# Designing a minibinder against a Flavobacteriaceae transglutaminase-like domain-containing protein

The target is a transglutaminase-like domain-containing protein from Flavobacteriaceae.

Target sequence: MRILGLTLFLWITYSVSAQQSDFKDFNFKKVDFVAKNYKAKRLYDLNNITYNLTKDFDTEVEKFRAIFIWITHNISNDYKLYAKNSRKRKRFKDDSIKLEEWNSKFKKIIFKKLIRKKRTICTGYAYLLKEMSDVIGVKAEIVHGFGKTAEVDVEKLEDPNHSWNVVNLNGKWYLCDPTWAAGISYPDKGKFVFSFNDGLFLTDPNLFIYNHFPIYEQYTLLPKPPSLKEFAHFPLLYSDSYTLLESHIAPKEMHQEIVQNDVFQFEYKLASAVKIEDQAFKLVTVSSVMEKTYKPEVSMNGQQVILKHQFKRRGFYDVHIYMNDSIIASYTFNIKKAP

Starting binder sequence: DEDDLIPSSELFRDHKDEIIDFWKENFGSTDGLKEFLQELFQYLDDVDMDDTDDEDEDNKQLEAALKKFLEKYFPGDKDFQAKFLEFLKKIFGM

Structure prediction before any mutation:
Amino acid sequence: MRILGLTLFLWITYSVSAQQSDFKDFNFKKVDFVAKNYKAKRLYDLNNITYNLTKDFDTEVEKFRAIFIWITHNISNDYKLYAKNSRKRKRFKDDSIKLEEWNSKFKKIIFKKLIRKKRTICTGYAYLLKEMSDVIGVKAEIVHGFGKTAEVDVEKLEDPNHSWNVVNLNGKWYLCDPTWAAGISYPDKGKFVFSFNDGLFLTDPNLFIYNHFPIYEQYTLLPKPPSLKEFAHFPLLYSDSYTLLESHIAPKEMHQEIVQNDVFQFEYKLASAVKIEDQAFKLVTVSSVMEKTYKPEVSMNGQQVILKHQFKRRGFYDVHIYMNDSIIASYTFNIKKAP
Amino acid sequence: DEDDLIPSSELFRDHKDEIIDFWKENFGSTDGLKEFLQELFQYLDDVDMDDTDDEDEDNKQLEAALKKFLEKYFPGDKDFQAKFLEFLKKIFGM
Repeated sequence: MRILGLTLFLWITYSVSAQQSDFKDFNFKKVDFVAKNYKAKRLYDLNNITYNLTKDFDTEVEKFRAIFIWITHNISNDYKLYAKNSRKRKRFKDDSIKLEEWNSKFKKIIFKKLIRKKRTICTGYAYLLKEMSDVIGVKAEIVHGFGKTAEVDVEKLEDPNHSWNVVNLNGKWYLCDPTWAAGISYPDKGKFVFSFNDGLFLTDPNLFIYNHFPIYEQYTLLPKPPSLKEFAHFPLLYSDSYTLLESHIAPKEMHQEIVQNDVFQFEYKLASAVKIEDQAFKLVTVSSVMEKTYKPEVSMNGQQVILKHQFKRRGFYDVHIYMNDSIIASYTFNIKKAP
Repeated sequence: DEDDLIPSSELFRDHKDEIIDFWKENFGSTDGLKEFLQELFQYLDDVDMDDTDDEDEDNKQLEAALKKFLEKYFPGDKDFQAKFLEFLKKIFGM
């Protein structure tokens, strides 16, 4: 039994779920304006950059918000660096000496490019957030783990593929992901586009866990962390879930088995400021031979949304839920013939 | 404390002792090193350089910037400027 792990969870999670709404009375408009308009050509003097970015704000959360907004609007994701590392790690995976030599060399390459060009990958984003937080006396840590996307089968990964942060604000620990908050990478075009995702700033641990599995379970910030197997079997949430949802309620697992003509129910809790009309919900089924779009039956009560759909065609389907033309979640269905 | 003499940076982490030793060898103490590095780093953050993916061109621009800084900081001392420039090129991974 891990007594230290239990003690740490009780201490970290003393307050109820740590999330952005803890700071709902703060107006970040001025903070965000200052951060978006602050320019630095290079990052050799990070102390000076961080001081100038945060000097007009009095609170930890305002200073940290300025840092987060600045990083996510000024630091670009470099897919070429990611791809180079992936090729080298694959090439050396059976030679621990060469792999360790590459890891050391690659770390220097990442930080040189970050400082000179403001381009990096997840480890550089997480490093920069931690270093700038240290300058203002805010505790932050780098978290390594598994990131779950449509392109990644986390059960097949041998090594962690992602890094993010935890930050201590007013004695309470919070989750954030500056890499995924900064924008969208298009590997086939060699392009990164800034597209800020506010949902990855101080994210509810119960939502964050759908895409982020830390090596050390205390960094889930959950009283009852999932196993890697449970994590792999969660539904796939897409980036716009972090702005549209407060929580994902049902179904709890990616894979569903039902019988032809069953009515299946999906349940979500929308973020408090979000308004979605009934007709903006779509359900898309994809098989090897066809794709079909449906309008589910919608029931809304406050923030709670229930979507119902009758599955009439047997077979194996990917099922995608859309809200306001944004893909939110995906599931897999095995629809069996009635006995 | 010698850790206070070098600005915190992952890029320079492995070169801290080398930088201190170079400065002491040429000036006899650590006096002025912290101020020199602060001014150098602020200069490098502010100086105009064209953004390029060509590493050789990027290094040429950085070298030109370092030359200008060293002439401003050690005016007229061409032999020392050249010695210091070669040291900085090593430290900056050029």

Every structure and binding outcome here is a computed prediction, with no experimental measurement behind it.

## Trial 1: Position 26

The starting design is our baseline, and we put glutamine in place of its Asn26, a first-helix residue with no steady target contact. Is the change predicted to be favourable or unfavourable for binding?

Result: Neither; it looks neutral, and the baseline stays. Gln26 makes no steady contact either, so lengthening this amide probably matters little to the target.

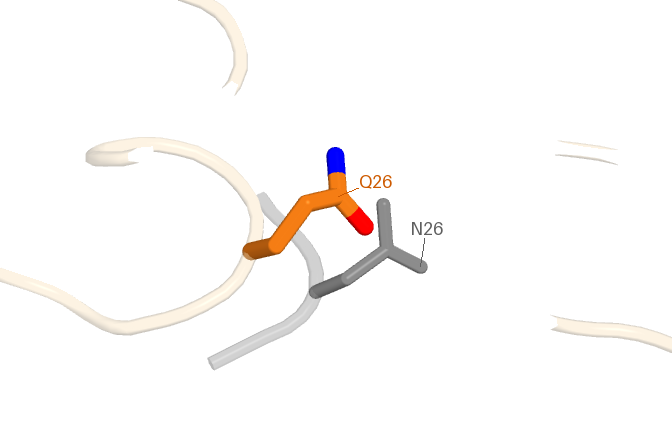
Glutamine in place of Asn26, with the old side chain gray and the new one orange; target residues, blue in these close-ups, are too distant to appear. These views use one predicted model apiece and draw its polar contacts as dashes; only those that persist from model to model count as bonds in the text.

## Trial 2: Position 10

We put leucine in place of the binder's Glu10. This loop glutamate lies against the target's Lys107, Phe111 and Tyr127, with a salt bridge to Lys107 and a hydrogen bond from its backbone to Tyr127. Is the modelled binder better, worse or equivalent?

Result: A far better binder in the model, and it becomes the baseline. Leu10 settles among the target's Phe111, Leu114, Ile115, Tyr127 and Leu128. The binder's Leu11 gains contact with target Tyr44, and its Arg13 with Phe111 and Tyr127.

Covering this hydrophobic patch with a nonpolar side chain probably outweighs the losses, which include Glu10's polar bonds and the binder's links to target Lys41.

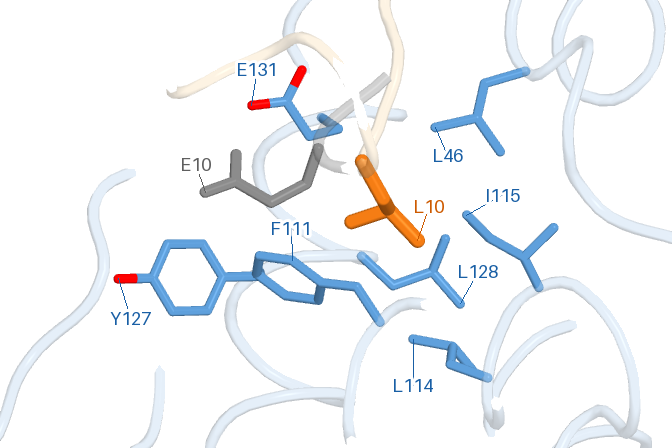
Leucine in place of Glu10, with target Leu46, Phe111, Leu114, Ile115, Tyr127, Leu128 and Glu131.

## Trial 3: Position 47

We try glutamate in place of the binder's Val47, a loop residue whose backbone hydrogen-bonds to target Arg42. What does this do to predicted affinity?

Result: It reduces predicted affinity, so we keep valine. Glu47 only grazes the target's Lys41 and Arg42, forming no salt bridge, and the backbone bond disappears. That loss may explain the decline, although contacts also shift around binder Ser8 and Leu11. Placing an acid near basic residues does not guarantee that they pair.

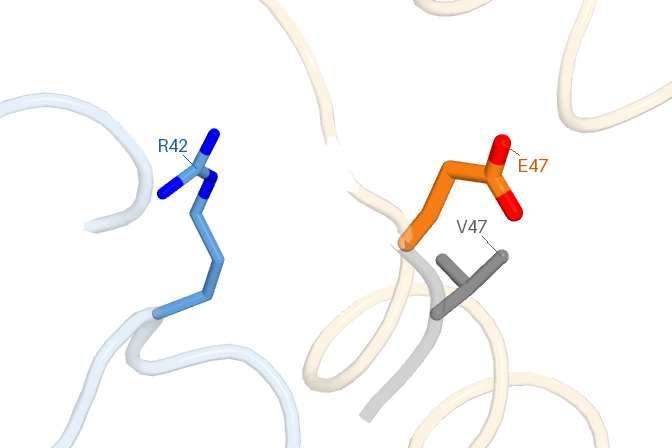
Glutamate in place of Val47, with target Arg42.

## Trial 4: Positions 8 and 10

Two changes enter one binder loop: threonine in place of Ser8 and methionine in place of Leu10. Ser8 brushes the target's Tyr44, Leu46, Asn47, Glu131 and Val135, while Leu10 occupies the hydrophobic patch around Phe111. Is the pair predicted to help or hinder binding?

Result: The prediction is unfavourable, and neither change is kept. Thr8 rests against target Leu46 and Val135 and hydrogen-bonds to Asn47. Met10 reaches Leu46 and Glu131 but leaves Ile115, and binder Asp45 loses some of its packing.

Flexible methionine may fit less snugly than leucine, or branched threonine may disturb the loop. We cannot separate their effects.

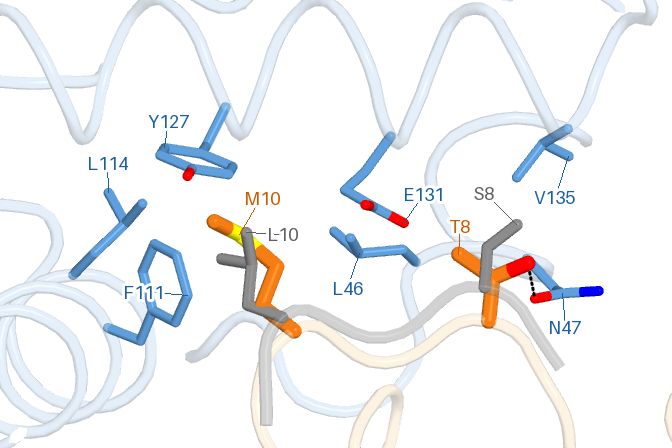
Threonine in place of Ser8 and methionine in place of Leu10, with target Leu46, Asn47, Phe111, Leu114, Tyr127, Glu131 and Val135.

## Trial 5: Position 41

We put tyrosine in place of Phe41, whose ring extends from the binder's second helix to the target's Tyr44 and Asp45. Should we expect a better, worse or equivalent binder?

Result: Equivalent in the prediction, so phenylalanine stays. Tyr41 meets the same residues and gains no hydrogen bond to the target. The shared aromatic ring seems to do the work.

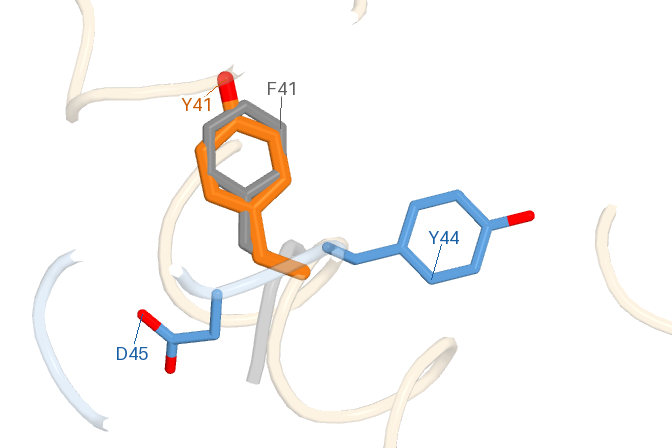
Tyrosine in place of Phe41, with target Tyr44 and Asp45.

## Trial 6: Position 11

Consider glutamine in place of the binder's Leu11, a loop residue lying against target Tyr44 and Ile115. What happens to the computed affinity?

Result: Computed affinity is about the same, and leucine stays. Gln11 keeps both contacts. Its methylene groups may supply enough nonpolar surface, suggesting that this position does not demand a fully hydrophobic residue.

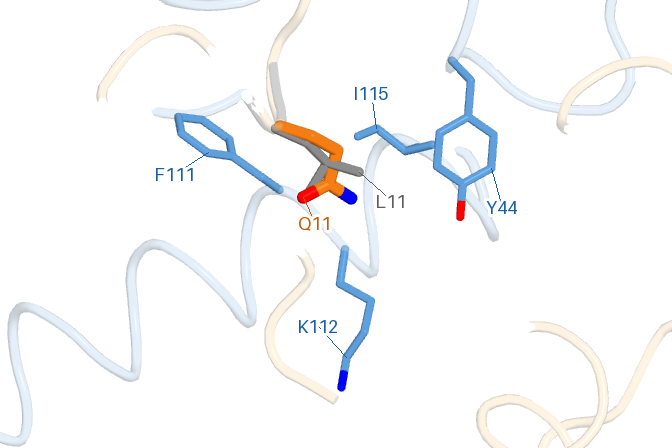
Glutamine in place of Leu11, with target Tyr44, Phe111, Lys112 and Ile115.

## Trial 7: Position 59

In the binder's third helix, we put serine in place of Asn59, which only skims the target's Lys112 and Arg116. Is this favourable or unfavourable for predicted binding?

Result: Neither; it looks neutral, and the baseline stands. Ser59 retains a faint contact with Lys112, while binder Met49 comes against target Arg42 and Arg116. Exchanging one loosely engaged, uncharged side chain for another probably gives up little and adds little.

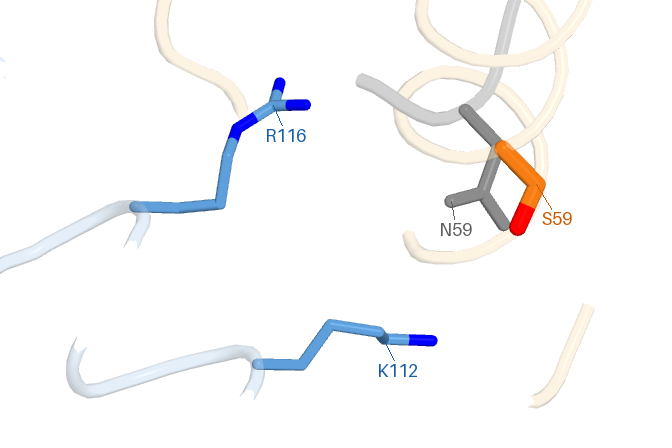
Serine in place of Asn59, with target Lys112 and Arg116.

## Trial 8: Position 62

In the same binder helix, we try phenylalanine in place of Leu62, which makes glancing contact with target Tyr44 and Arg116. How do you rate the modelled binder: better, worse or equivalent?

Result: Equivalent in the model, so we retain leucine. Phe62 presses against the target's Arg42, Tyr44 and Arg116, and binder Asp48 regains a salt bridge with target Lys41. Aromatic rings can pair well with arginine and tyrosine, and the contacts do not explain why no benefit follows.

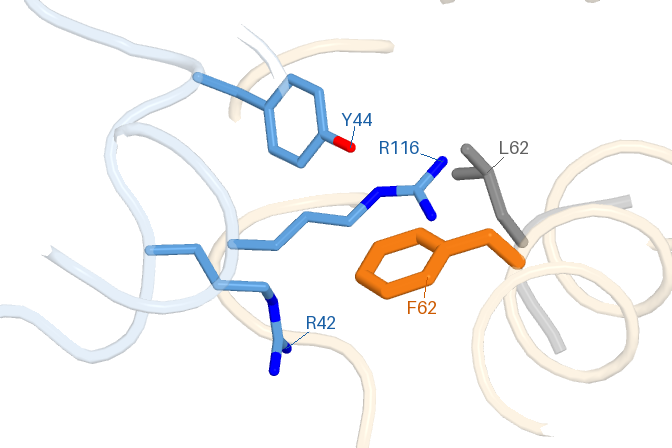
Phenylalanine in place of Leu62, with target Arg42, Tyr44 and Arg116.

## Trial 9: Positions 42 and 59

We combine serine in place of the binder's Gln42 with aspartate in place of its Asn59. Gln42, in the second helix, just reaches target Asp45, and Asn59 lightly touches target Lys112 and Arg116. What does the pair do to expected affinity?

Result: It raises expected affinity, and both changes join the baseline. Asp59 forms salt bridges with Lys112 and Arg116, whereas Ser42 remains in marginal contact with target Asp45.

Charge pairing is a plausible reason, and it fits the neutral outcome with uncharged serine at position 59. Neither change is tested alone, however, so the gain belongs to the pair.

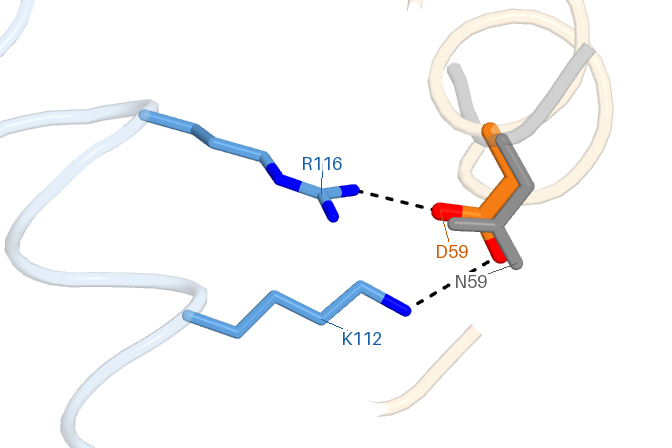
Aspartate in place of Asn59, with target Lys112 and Arg116.

## Trial 10: Position 8

We put alanine in place of the binder's Ser8, which now sits loosely beside the target's Leu46, Asn47, Glu131, Asp134 and Val135. Does the prediction count this for or against binding?

Result: It is predicted to be favourable, and Ala8 is carried forward. Its backbone hydrogen-bonds to target Asn47, although binder Leu11 loses contact with target Tyr44.

Serine's hydroxyl has no steady target partner here, and a small methyl group may let the backbone settle more easily. This is consistent with the poorer outcome of the design carrying threonine, though that design also carries Met10.

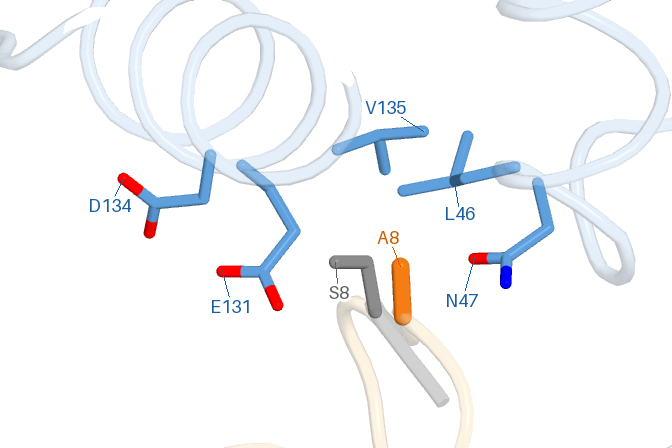
Alanine in place of Ser8, with target Leu46, Asn47, Glu131, Asp134 and Val135.

## Trial 11: Positions 10 and 45

We try phenylalanine in place of the binder's Leu10, in the hydrophobic patch, together with serine in place of its Asp45. From the second helix, this aspartate lies against the target's Arg42, Tyr44 and Asp45. It hydrogen-bonds to the backbone of target Leu43, Tyr44 and Asp45, and its own backbone bonds to Arg42. Is the computed binder better, worse or equivalent?

Result: A far worse binder by computation, and both changes are dropped. Phe10 keeps leucine's partners and adds target Leu46 and Glu131. Ser45 retains only the hydrogen bond to the backbone of target Asp45. Binder Arg13 also leaves target Phe111, and binder Lys90 loses its backbone bond to Lys108.

A carboxylate can accept hydrogen bonds along a stretch of backbone that a short hydroxyl cannot span, so dismantling this network is a likely cost. The larger ring at position 10 may also crowd the patch, and the trial cannot apportion the loss.

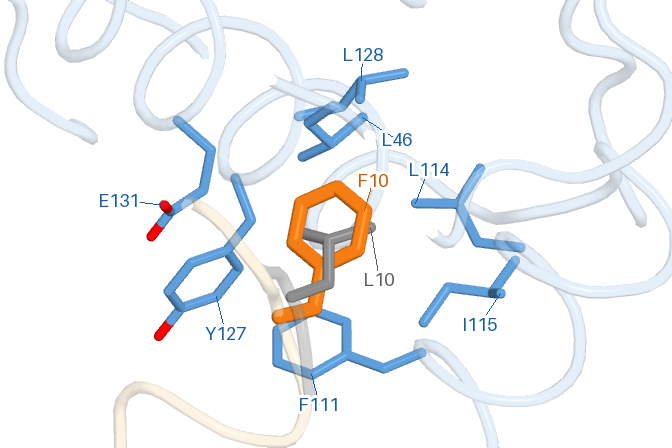
Phenylalanine in place of Leu10, with target Leu46, Phe111, Leu114, Ile115, Tyr127, Leu128 and Glu131.

## Trial 12: Position 14

Take glutamate in place of the binder's Asp14, a loop residue salt-bridged to target Lys107. What does an extra methylene do to predicted affinity?

Result: It lowers predicted affinity, so aspartate stays. Glu14 preserves the salt bridge and leans against target Lys107 and Tyr127. Meanwhile, binder Arg13 leaves Phe111 and Tyr127 and pairs with target Asp134.

The longer acid may displace its neighbour from the aromatic surface. That apparently costs more than Arg13 gains from its new salt bridge and its escape from the like charge of Lys107.

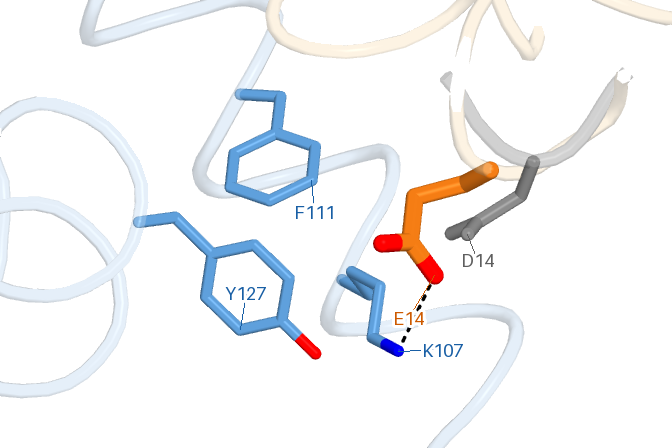
Glutamate in place of Asp14, with target Lys107, Phe111 and Tyr127.

## Trial 13: Position 9

We put asparagine in place of the binder's Ser9, a loop residue in slight contact with target Leu46 and Glu131. Is this favourable or unfavourable for modelled binding?

Result: Favourable in the model, and Asn9 enters the baseline. Its side chain hydrogen-bonds to the backbone of target Tyr44, and binder Ala8 gains a backbone-to-backbone bond with target Leu46. Binder Leu10 trades contact with Ile115 for Glu131.

The amide probably reaches a partner that serine cannot, helping to fasten the two loops together.

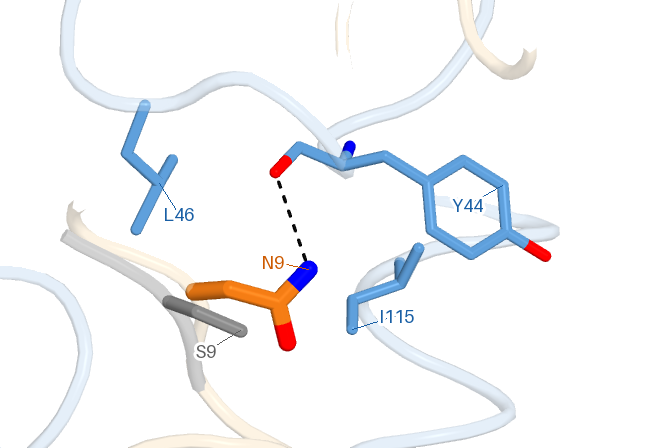
Asparagine in place of Ser9, with target Tyr44, Leu46 and Ile115.

## Trial 14: Positions 20 and 47

We pair leucine in place of the binder's Ile20 with alanine in place of its Val47. Ile20, in the first helix, has no steady target contact, while Val47 bonds through its backbone to target Arg42. Do we expect a better, worse or equivalent binder?

Result: Equivalent in the prediction, and neither change is kept. Leu20 stays clear of the target, and Ala47 preserves the backbone bond. Binder Asp51 switches its salt bridge from target Lys117 to Arg42, and Asp59 loses its bridge to Arg116.

Compared with the glutamate trial, this suggests that the backbone bond matters more at position 47 than valine's bulk does.

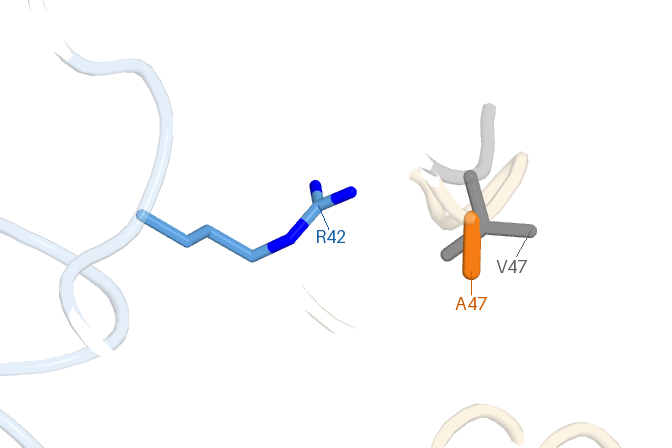
Alanine in place of Val47, with target Arg42.

## Trial 15: Position 90

In the binder's fourth helix, we try glutamine in place of Lys90, whose backbone hydrogen-bonds to target Lys108. How does the computed affinity respond?

Result: Computed affinity stays about level, and lysine remains. Gln90 makes the same bond, and binder Glu55 gains packing against target Lys112. Because position 90 engages through its backbone, its charge probably matters little.

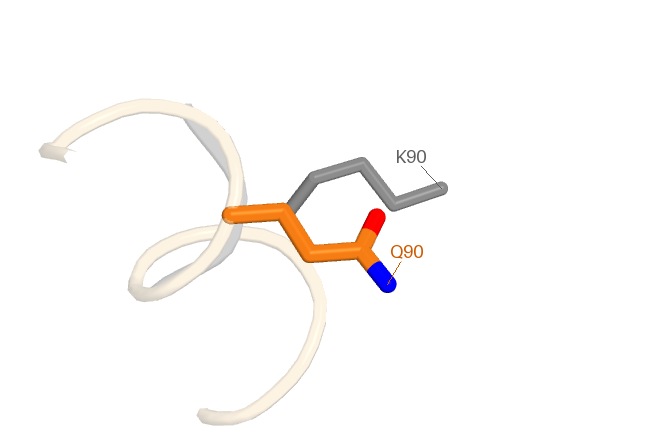
Glutamine in place of Lys90, with no target residue close enough to be drawn.

## What the predictions favour

The best design comes from trial 13 and carries Ala8, Asn9, Leu10, Ser42 and Asp59. It is predicted to bind far better than the starting design, and its interface is modelled with confidence.

Final binder sequence: DEDDLIPANLLFRDHKDEIIDFWKENFGSTDGLKEFLQELFSYLDDVDMDDTDDEDEDDKQLEAALKKFLEKYFPGDKDFQAKFLEFLKKIFGM

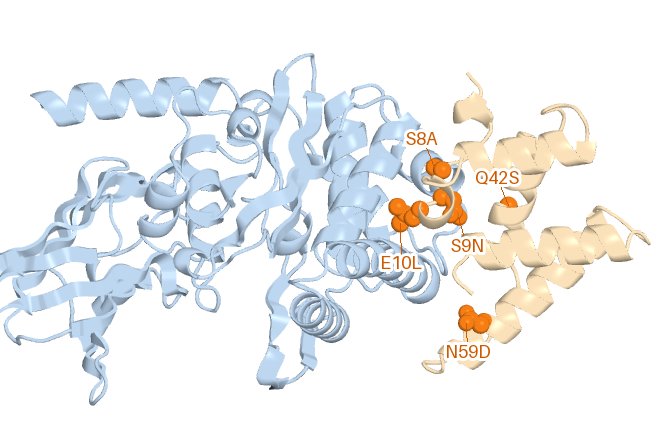
The final complex, with the target pale blue, the binder pale orange and the side chains that differ from the start as orange spheres.

The predictions favour leucine at binder position 10, against the target's Phe111, Leu114, Tyr127 and Leu128. Beside it, they favour a small alanine at position 8 and an asparagine amide at position 9, which tie the loop to target Tyr44, Leu46 and Asn47.

Along the target's loop from Arg42 to Asp45, the favoured design keeps an aromatic ring at binder position 41, the hydrogen-bonding aspartate at position 45 and backbone bonds from positions 44, 45 and 47. Its acids meet the target's basic helices: Asp14 pairs with Lys107, Glu55 with Lys112, Asp51 and Asp58 with Lys117, and Asp59 with Lys112 and Arg116. Binder positions 11, 26, 62 and 90 tolerate the substitutions tried without predicted gain.

The predictions argue against glutamate at binder positions 10, 14 and 47, and against the combinations of Thr8 with Met10 and Phe10 with Ser45. They favour side chains that fit their local surface and preserve the backbone hydrogen bonds, and they do not reliably reward extra bulk or extra contact.